Biochemist: What is the starting design, and how does it sit?

Structural biologist: It is a 72-residue helical minibinder against a response regulator receiver domain-containing protein from Parafilimonas. Every structure and binding effect here is computed rather than measured.

Biochemist: The target's sequence is: MKKVLLIDDDEEDQEFFIEQLLEYKSSLQVISAYDGEEGLKLIHSIKPKWVFLDVNLPRINGLKLLESIKEFLQAENISVYMYSTNAGLQNKKQASELGAKHYFQKPESIPELRSIFKKAFGE

The starting binder's is: SAEEEFASAYRRWAVQVEFYVYKYLASGLGDEEKRRRIEDLLARKKKKNPRIGELLAPLAVRLIAAWRRRNQ

Predicted structure:
């Protein structure tokens, strides 16, 4: 079973993402991390196929987290997507340079969220 | 801007409220449990942002009314 890791400290965002993703593709296993330290441990232990990473995390910026593990993610062929309300051009450029496949702004509608899933999981 | 960020946050939370309100109303739960879950959802949002939470309460009332009209 392919695994998706969502790293986001907001409990409602976690629950909503999980419910919508499982409606989209019920064969995926979604695992939650509520801060960067928990996220790092899970990245190493479960080696998910996809990571959705919020920039705004307690104690560590999500882009700094990405920078610290970018070589591991590449070596393990883990796809990372930024998933954040903080969508400035500088953050998008930095995320791309660090190897994120896309930078998604958190959606304001269910069709927008499904479009994000199609970009991340479709082929 | 702060105004754009507020509007964006409202829209993001409004879609979540709409989804959960209709999910609970369509469920097999008793009416009291439905009410409690909707109230808990709104209380959690209001705790995180009181100004947006105040806007979400009348939204929930409108959603409940719309549901009842469609399911009479």
């Amino acid at each position: 079973m392919k695994k998706v890791l969502l790293i986001d400290d907001d409990e409602e965002d976690q629950e909503f993402f999980i419910e919508q993703l499982l409606e989209y593709k019920s064969s995926l296993q979604v695992i939650s991390a509520y801060d960067g330290e928990e996220g790092l441990k899970l990245i190493h232990s479960i080696k998910p196929k996809w990571v959705f990473l919020d920039v705004n995390l307690p104690r560590i910026n999500g882009l700094k987290l990405l920078e610290s593990i970018k070589e591991f993610l590449q070596a393990e062929n883990i796809s990372v997507y930024m998933y954040s309300t903080n969508a400035g051009l500088q953050n998008k450029k930095q995320a791309s340079e660090l190897g994120a496949k896309h930078y998604f702004q958190k959606p304001e509608s269910i069709p927008e969220l499904r479009s994000i899933f199609k970009k991340a999981f479709g082929e | 801007s702060a105004e754009e960020e507020f509007a964006s946050a409202y829209r993001r939370w409004a879609v979540q409220v709409e989804f959960y309100v209709y999910k609970y109303l369509a469920s097999g739960l008793g009416d009291e449990e439905k009410r409690r879950r909707i109230e808990d959802l709104l209380a959690r949002k209001k705790k995180k942002n009181p100004r947006i939470g105040e806007l979400l309460a009348p939204l929930a009332v409108r959603l409940i009314a719309a549901w009842r009209r469609r399911n009479q």

Which parts meet?

Structural biologist: The binder's first helix lies across the target's Asp13, Phe16 and Glu19, reaching Thr85 and the stretch from Glu108 to Ile110. Its second helix meets the target's Asp10 and Glu12.

Biochemist: The binder's Tyr20 rests against the target's Phe16 and Glu19 and hydrogen-bonds to the Phe16 backbone. Does the Tyr20 to His mutant have less predicted affinity than the starting design, our first reference?

Structural biologist: No, about the same, so Tyr stays. His lies against the target's Glu12, Glu15 and Phe16, hydrogen-bonding to Glu15. One polar ring apparently stands in for another.

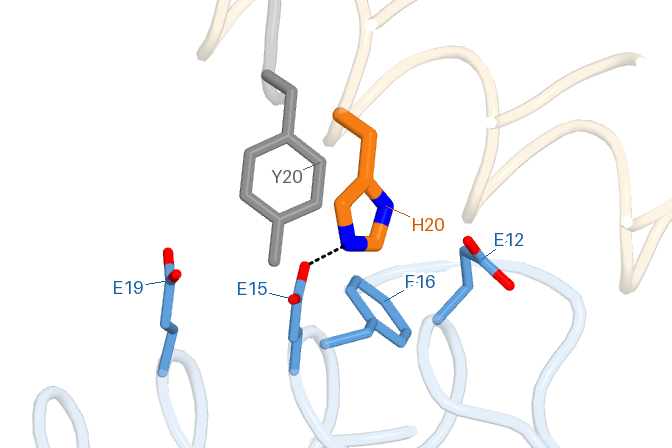
Tyr20 to His near target Glu12, Glu15, Phe16 and Glu19, with the old side chain gray, the new orange and target residues blue. In every panel, a dashed line is a polar contact in that particular model; the text follows the consensus of the predictions, so the two can differ.

Biochemist: The binder's Phe19 also touches the target's Phe16 and Glu19. Does Phe19 to Asp make a better or a worse binder?

Structural biologist: A worse one, by prediction, with no reliable placement on the target. Asp probably sacrifices ring packing while bringing negative charge toward an acidic surface.

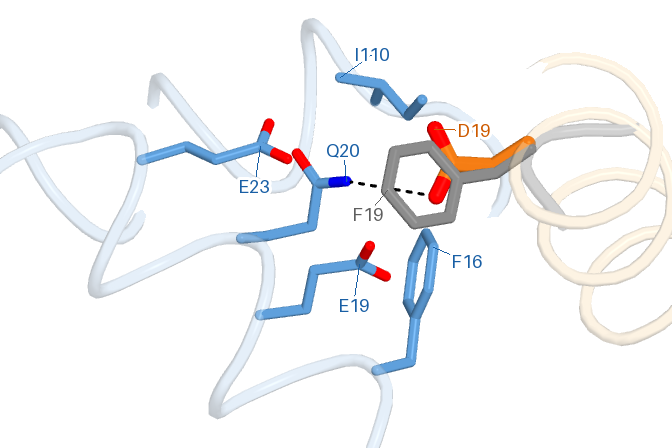
Phe19 to Asp near target Phe16, Glu19 and Glu23.

Biochemist: Back to Tyr20, against the target's Phe16 and Glu19. Is Tyr20 to Glu going to bind worse?

Structural biologist: Yes, far worse in the prediction, and its position on the target is uncertain. A carboxylate likely suits neither the target's Phe16 ring nor the nearby glutamates.

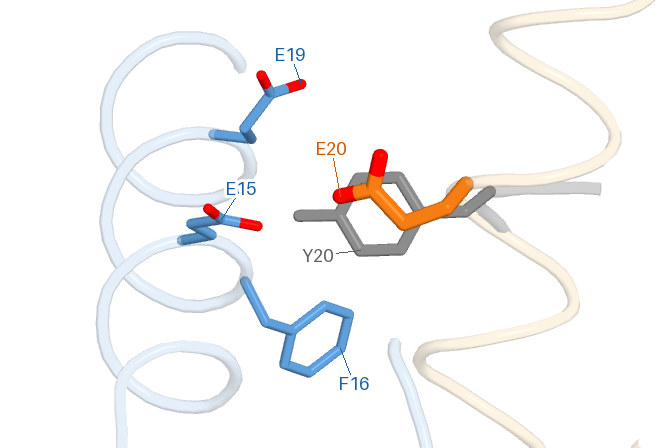
Tyr20 to Glu near target Glu15, Phe16 and Glu19.

Biochemist: The binder's Arg12 leans on the target's Thr85. What is Arg12 to Glu likely to do to binding?

Structural biologist: Likely diminish it. No dependable complex emerges, but reversing the charge near the target's Asp13 and Glu108 could cause repulsion.

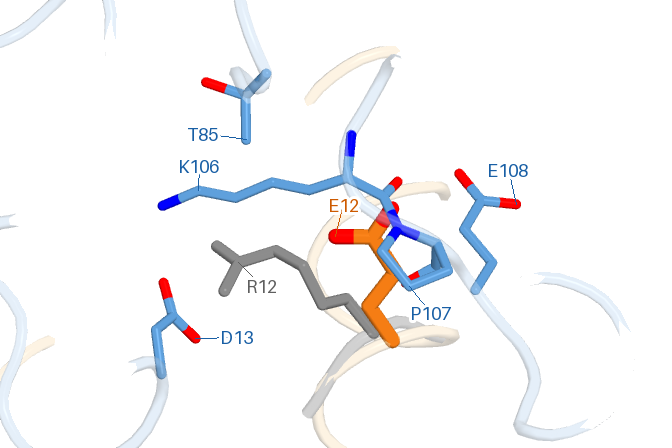
Arg12 to Glu, overlaid on the reference's pose, near target Asp13, Thr85 and Glu108.

Biochemist: The binder's Lys23 forms a salt bridge with the target's Glu19. What happens with Lys23 to Glu?

Structural biologist: Predicted binding deteriorates, and the arrangement becomes uncertain. Presumably an attractive pair turns into a repulsive one.

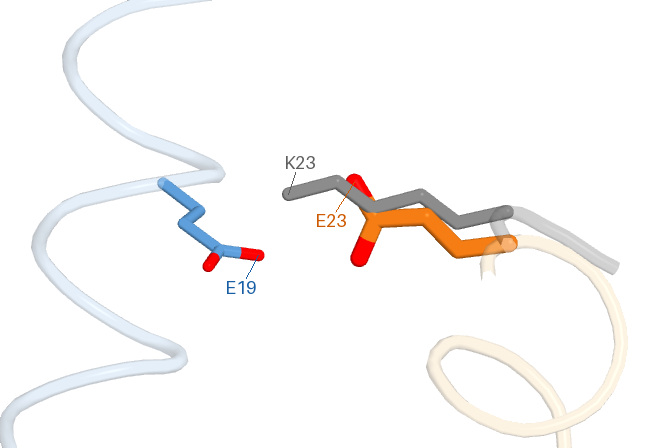
Lys23 to Glu near target Glu19.

Biochemist: On the second helix, Arg44 lies against the target's Glu12 and pairs with its charge. Does Arg44 to Leu retain less affinity?

Structural biologist: Yes, less is predicted, with no trustworthy fit. Leu cannot form that salt bridge, which suggests the charge matters.

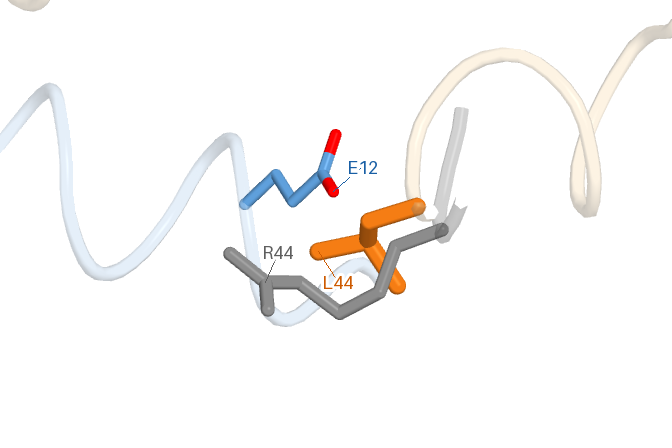
Arg44 to Leu near target Glu12.

Biochemist: The binder's Lys45 also touches the target's Glu12. Is Lys45 to Ile a better or a worse binder?

Structural biologist: Worse, as modelled, and not reliably placed. A short, beta-branched side chain may be unable to lie along that glutamate as lysine does.

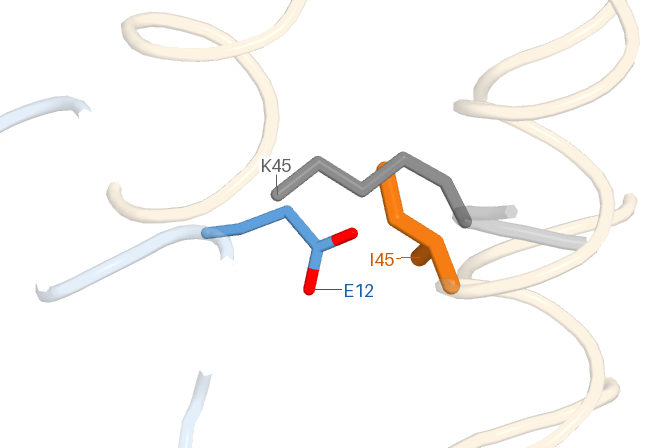
Lys45 to Ile near target Glu12.

Biochemist: Take Arg12 again, beside the target's Thr85. Will Arg12 to Asp bind worse?

Structural biologist: Yes, it is predicted to, and how it sits is unclear. Like Glu, it probably gives up both reach and a favorable charge.

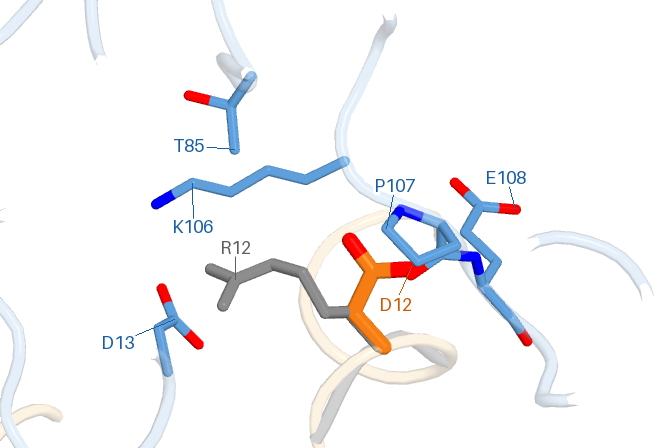
Arg12 to Asp, overlaid on the reference's pose, near target Asp13, Thr85 and Glu108.

Biochemist: Tyr20 touches the target's Phe16 and Glu19 and has that backbone hydrogen bond. What is Tyr20 to Phe likely to do?

Structural biologist: Greatly enhance predicted binding, so this mutant becomes the reference. The ring now lies against the target's Glu12, Glu15 and Phe16, and the binder's Leu41 reaches Glu12. The hydrogen bond appears dispensable. His makes similar contacts without the gain, so the benefit may come from a nonpolar ring that is easier to strip of water.

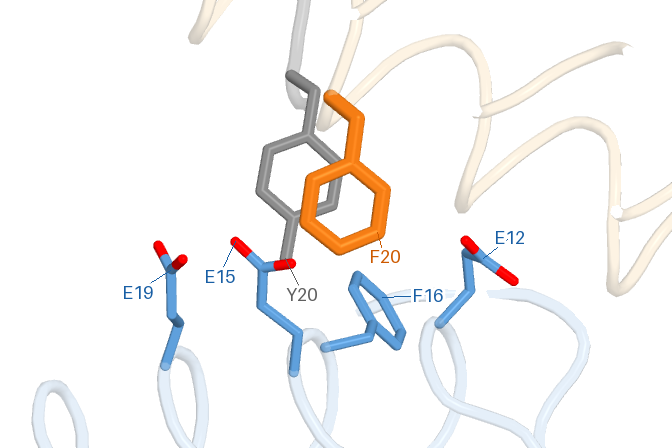
Tyr20 to Phe near target Glu12, Glu15, Phe16 and Glu19.

Biochemist: With Leu41 now touching the target's Glu12, what happens to binding with Leu41 to Val?

Structural biologist: It probably stays level, and Leu is kept. Val still touches Glu12, so the extra length seems unimportant.

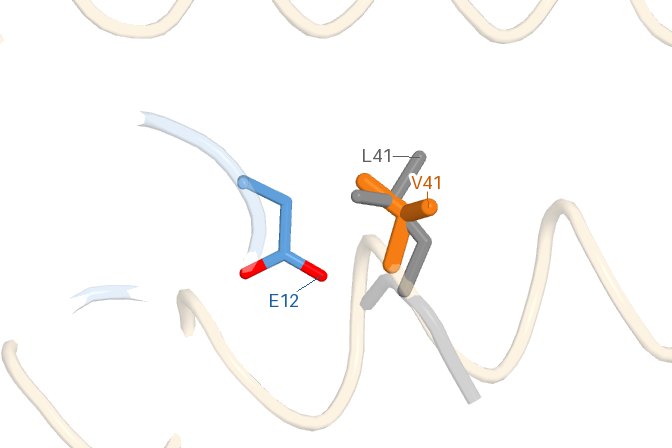
Leu41 to Val near target Glu12.

Biochemist: Lys45 still rests on the target's Glu12. Does Lys45 to Phe retain less affinity than the reference?

Structural biologist: No, it is predicted to hold more, and becomes the reference, carrying Phe20 and Phe45. The new ring lies against the target's Glu12, which gains a salt bridge to the binder's Lys48 and loses contact with Leu41. A flat ring may cover the glutamate's carbons better than Ile can, although Ile was assessed with Tyr20 present.

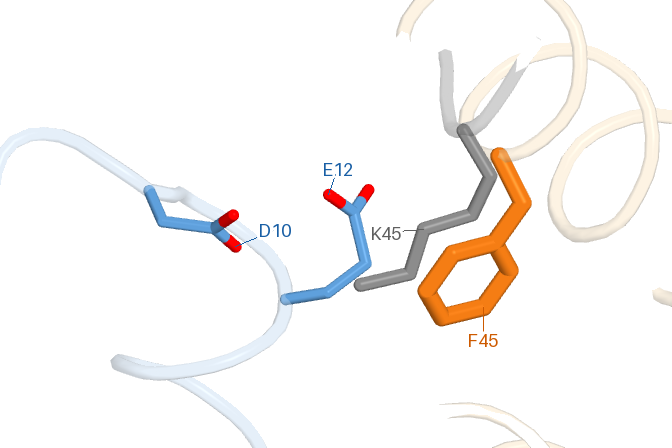
Lys45 to Phe near target Asp10 and Glu12.

Biochemist: In this reference, Phe20 touches the target's Glu15 and Phe16. Does Phe20 to Leu make a better or a worse binder?

Structural biologist: A much worse one, by prediction. Leu keeps the target's Glu15 but loses Phe16. New links from the binder's Tyr24 to Glu15 and Arg44 to Glu11 do not compensate. Hydrophobicity alone seems insufficient without the ring.

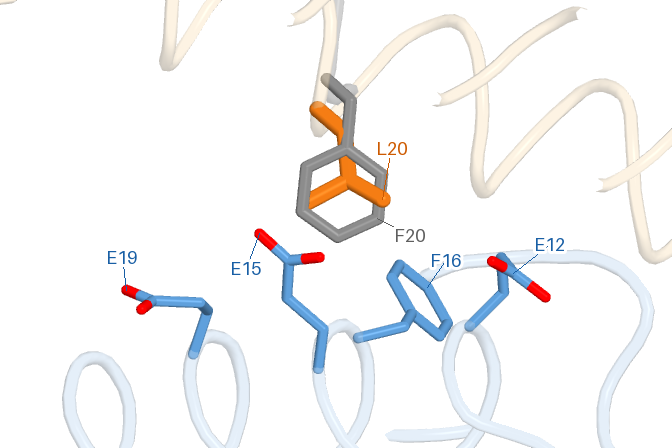
Phe20 to Leu near target Glu15 and Phe16.

Biochemist: From those same contacts with the target's Glu15 and Phe16, is Phe20 to Ala going to bind worse?

Structural biologist: Yes, far worse is expected. Ala makes no lasting contact, and the binder's Lys48 stops packing against the target's Asp10, though Phe19 reaches Glu23. A methyl group likely leaves the ring's space unfilled.

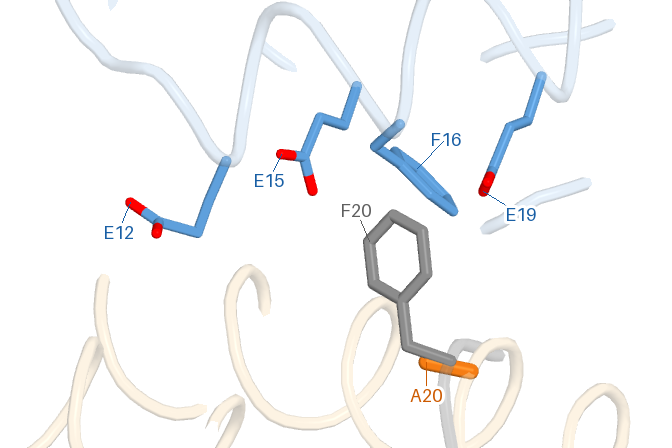
Phe20 to Ala near target Glu15 and Phe16.

Biochemist: The binder's Gln16 hydrogen-bonds to the target's Asp13 and touches its Phe16. What is Gln16 to Glu likely to do?

Structural biologist: Likely weaken binding. Glu still touches both, but the hydrogen bond gives way to like charges close together. Since the shape hardly changes, charge and the lost donor are the probable causes.

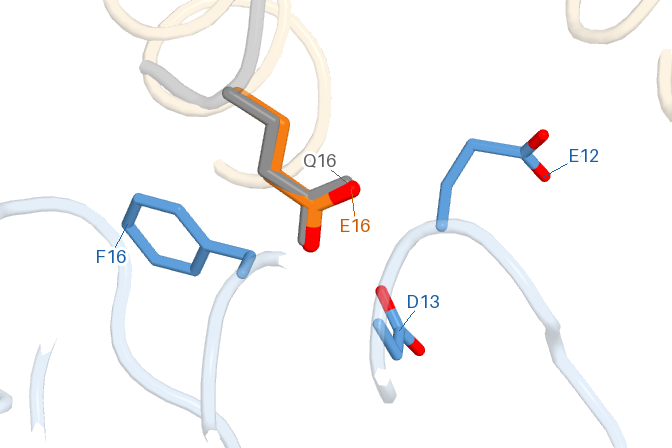
Gln16 to Glu near target Asp13 and Phe16.

Biochemist: Phe19 still lies against the target's Phe16 and Glu19. What happens with Phe19 to Tyr?

Structural biologist: Binding probably stays level, so Phe remains. Tyr keeps that packing and adds hydrogen bonds to the target's Glu19 and Glu23, which may only repay the cost of taking those groups out of water.

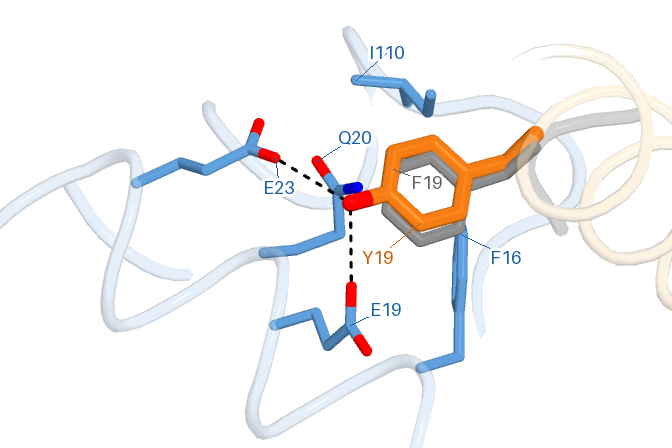
Phe19 to Tyr near target Phe16, Glu19 and Glu23.

Biochemist: Arg12 now lies along the target's Thr85, Lys106, Pro107 and Glu108. Does Arg12 to Met retain less affinity?

Structural biologist: Yes, less in the prediction. Met keeps only Thr85 and Lys106. The binder's Lys23 gains a salt bridge to the target's Glu15, while Lys48 loses its packing on Asp10. A long neutral chain apparently cannot replace arginine's charged tip.

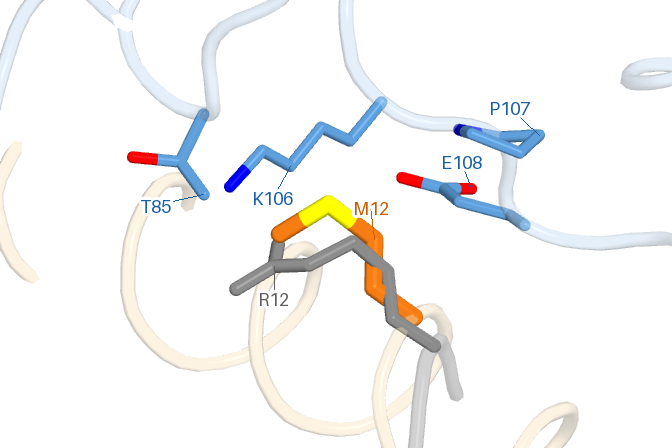
Arg12 to Met near target Thr85, Lys106, Pro107 and Glu108.

Biochemist: Given Arg12's contacts with the target's Thr85 and Lys106 through Glu108, is Arg12 to His better or worse?

Structural biologist: A worse binder, as computed. His touches the target's Lys106 and Pro107 and hydrogen-bonds to Asp13 and the Pro107 backbone, but loses Thr85 and Glu108. Arginine's combination of length and positive charge seems to count for more.

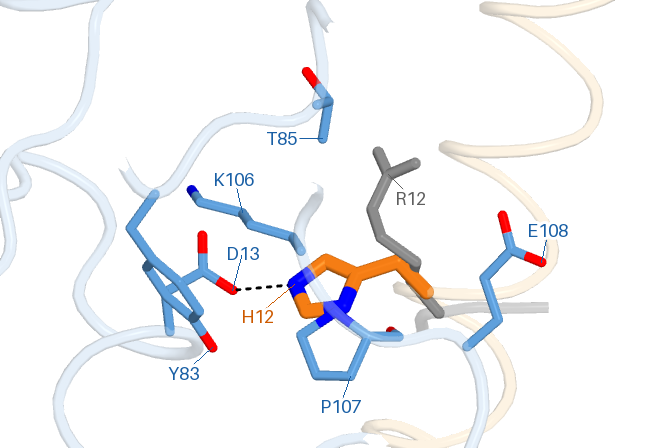
Arg12 to His near target Asp13, Thr85, Lys106, Pro107 and Glu108.

Biochemist: Which design is best overall?

Structural biologist: The one carrying the substitutions Tyr20 to Phe and Lys45 to Phe. It is predicted to bind far better than the start, with a confidently modelled interface.

Its sequence is: SAEEEFASAYRRWAVQVEFFVYKYLASGLGDEEKRRRIEDLLARFKKKNPRIGELLAPLAVRLIAAWRRRNQ

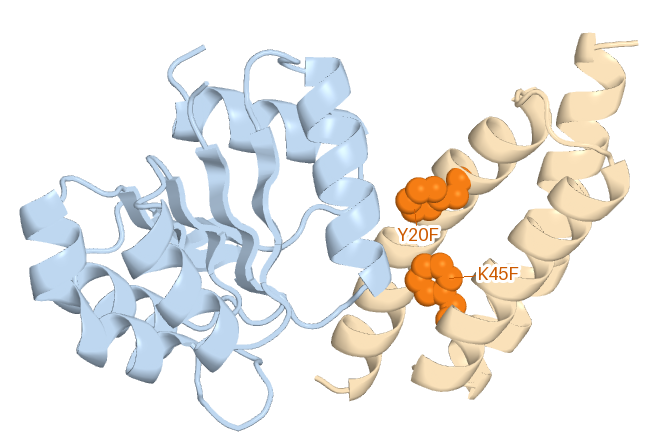
The final complex, with the target pale blue, the binder pale orange, and the binder's Phe20 and Phe45 as orange spheres.

Biochemist: What does this target want from a binder?

Structural biologist: The predictions favor aromatic rings around the target's Phe16, with positive charges facing the surrounding acids. On the binder, that means Phe at 20, Phe or Tyr at 19, and Phe at 45 against the target's Glu12. They favor keeping Arg12 along the target's loops, Gln16 donating a hydrogen bond to Asp13, Lys23 paired with Glu19, and Arg44 paired with Glu12. Position 41 accepts Leu or Val. The binder's Ser8, Arg11, Val15 and Lys48 also make contact, but are untested.

The predictions disfavor acidic side chains at binder positions 12, 16, 19, 20 and 23, losing the ring at 20, Met or His at 12, Leu at 44 and Ile at 45. Extra hydrogen bonds alone bring no predicted gain in these mutants.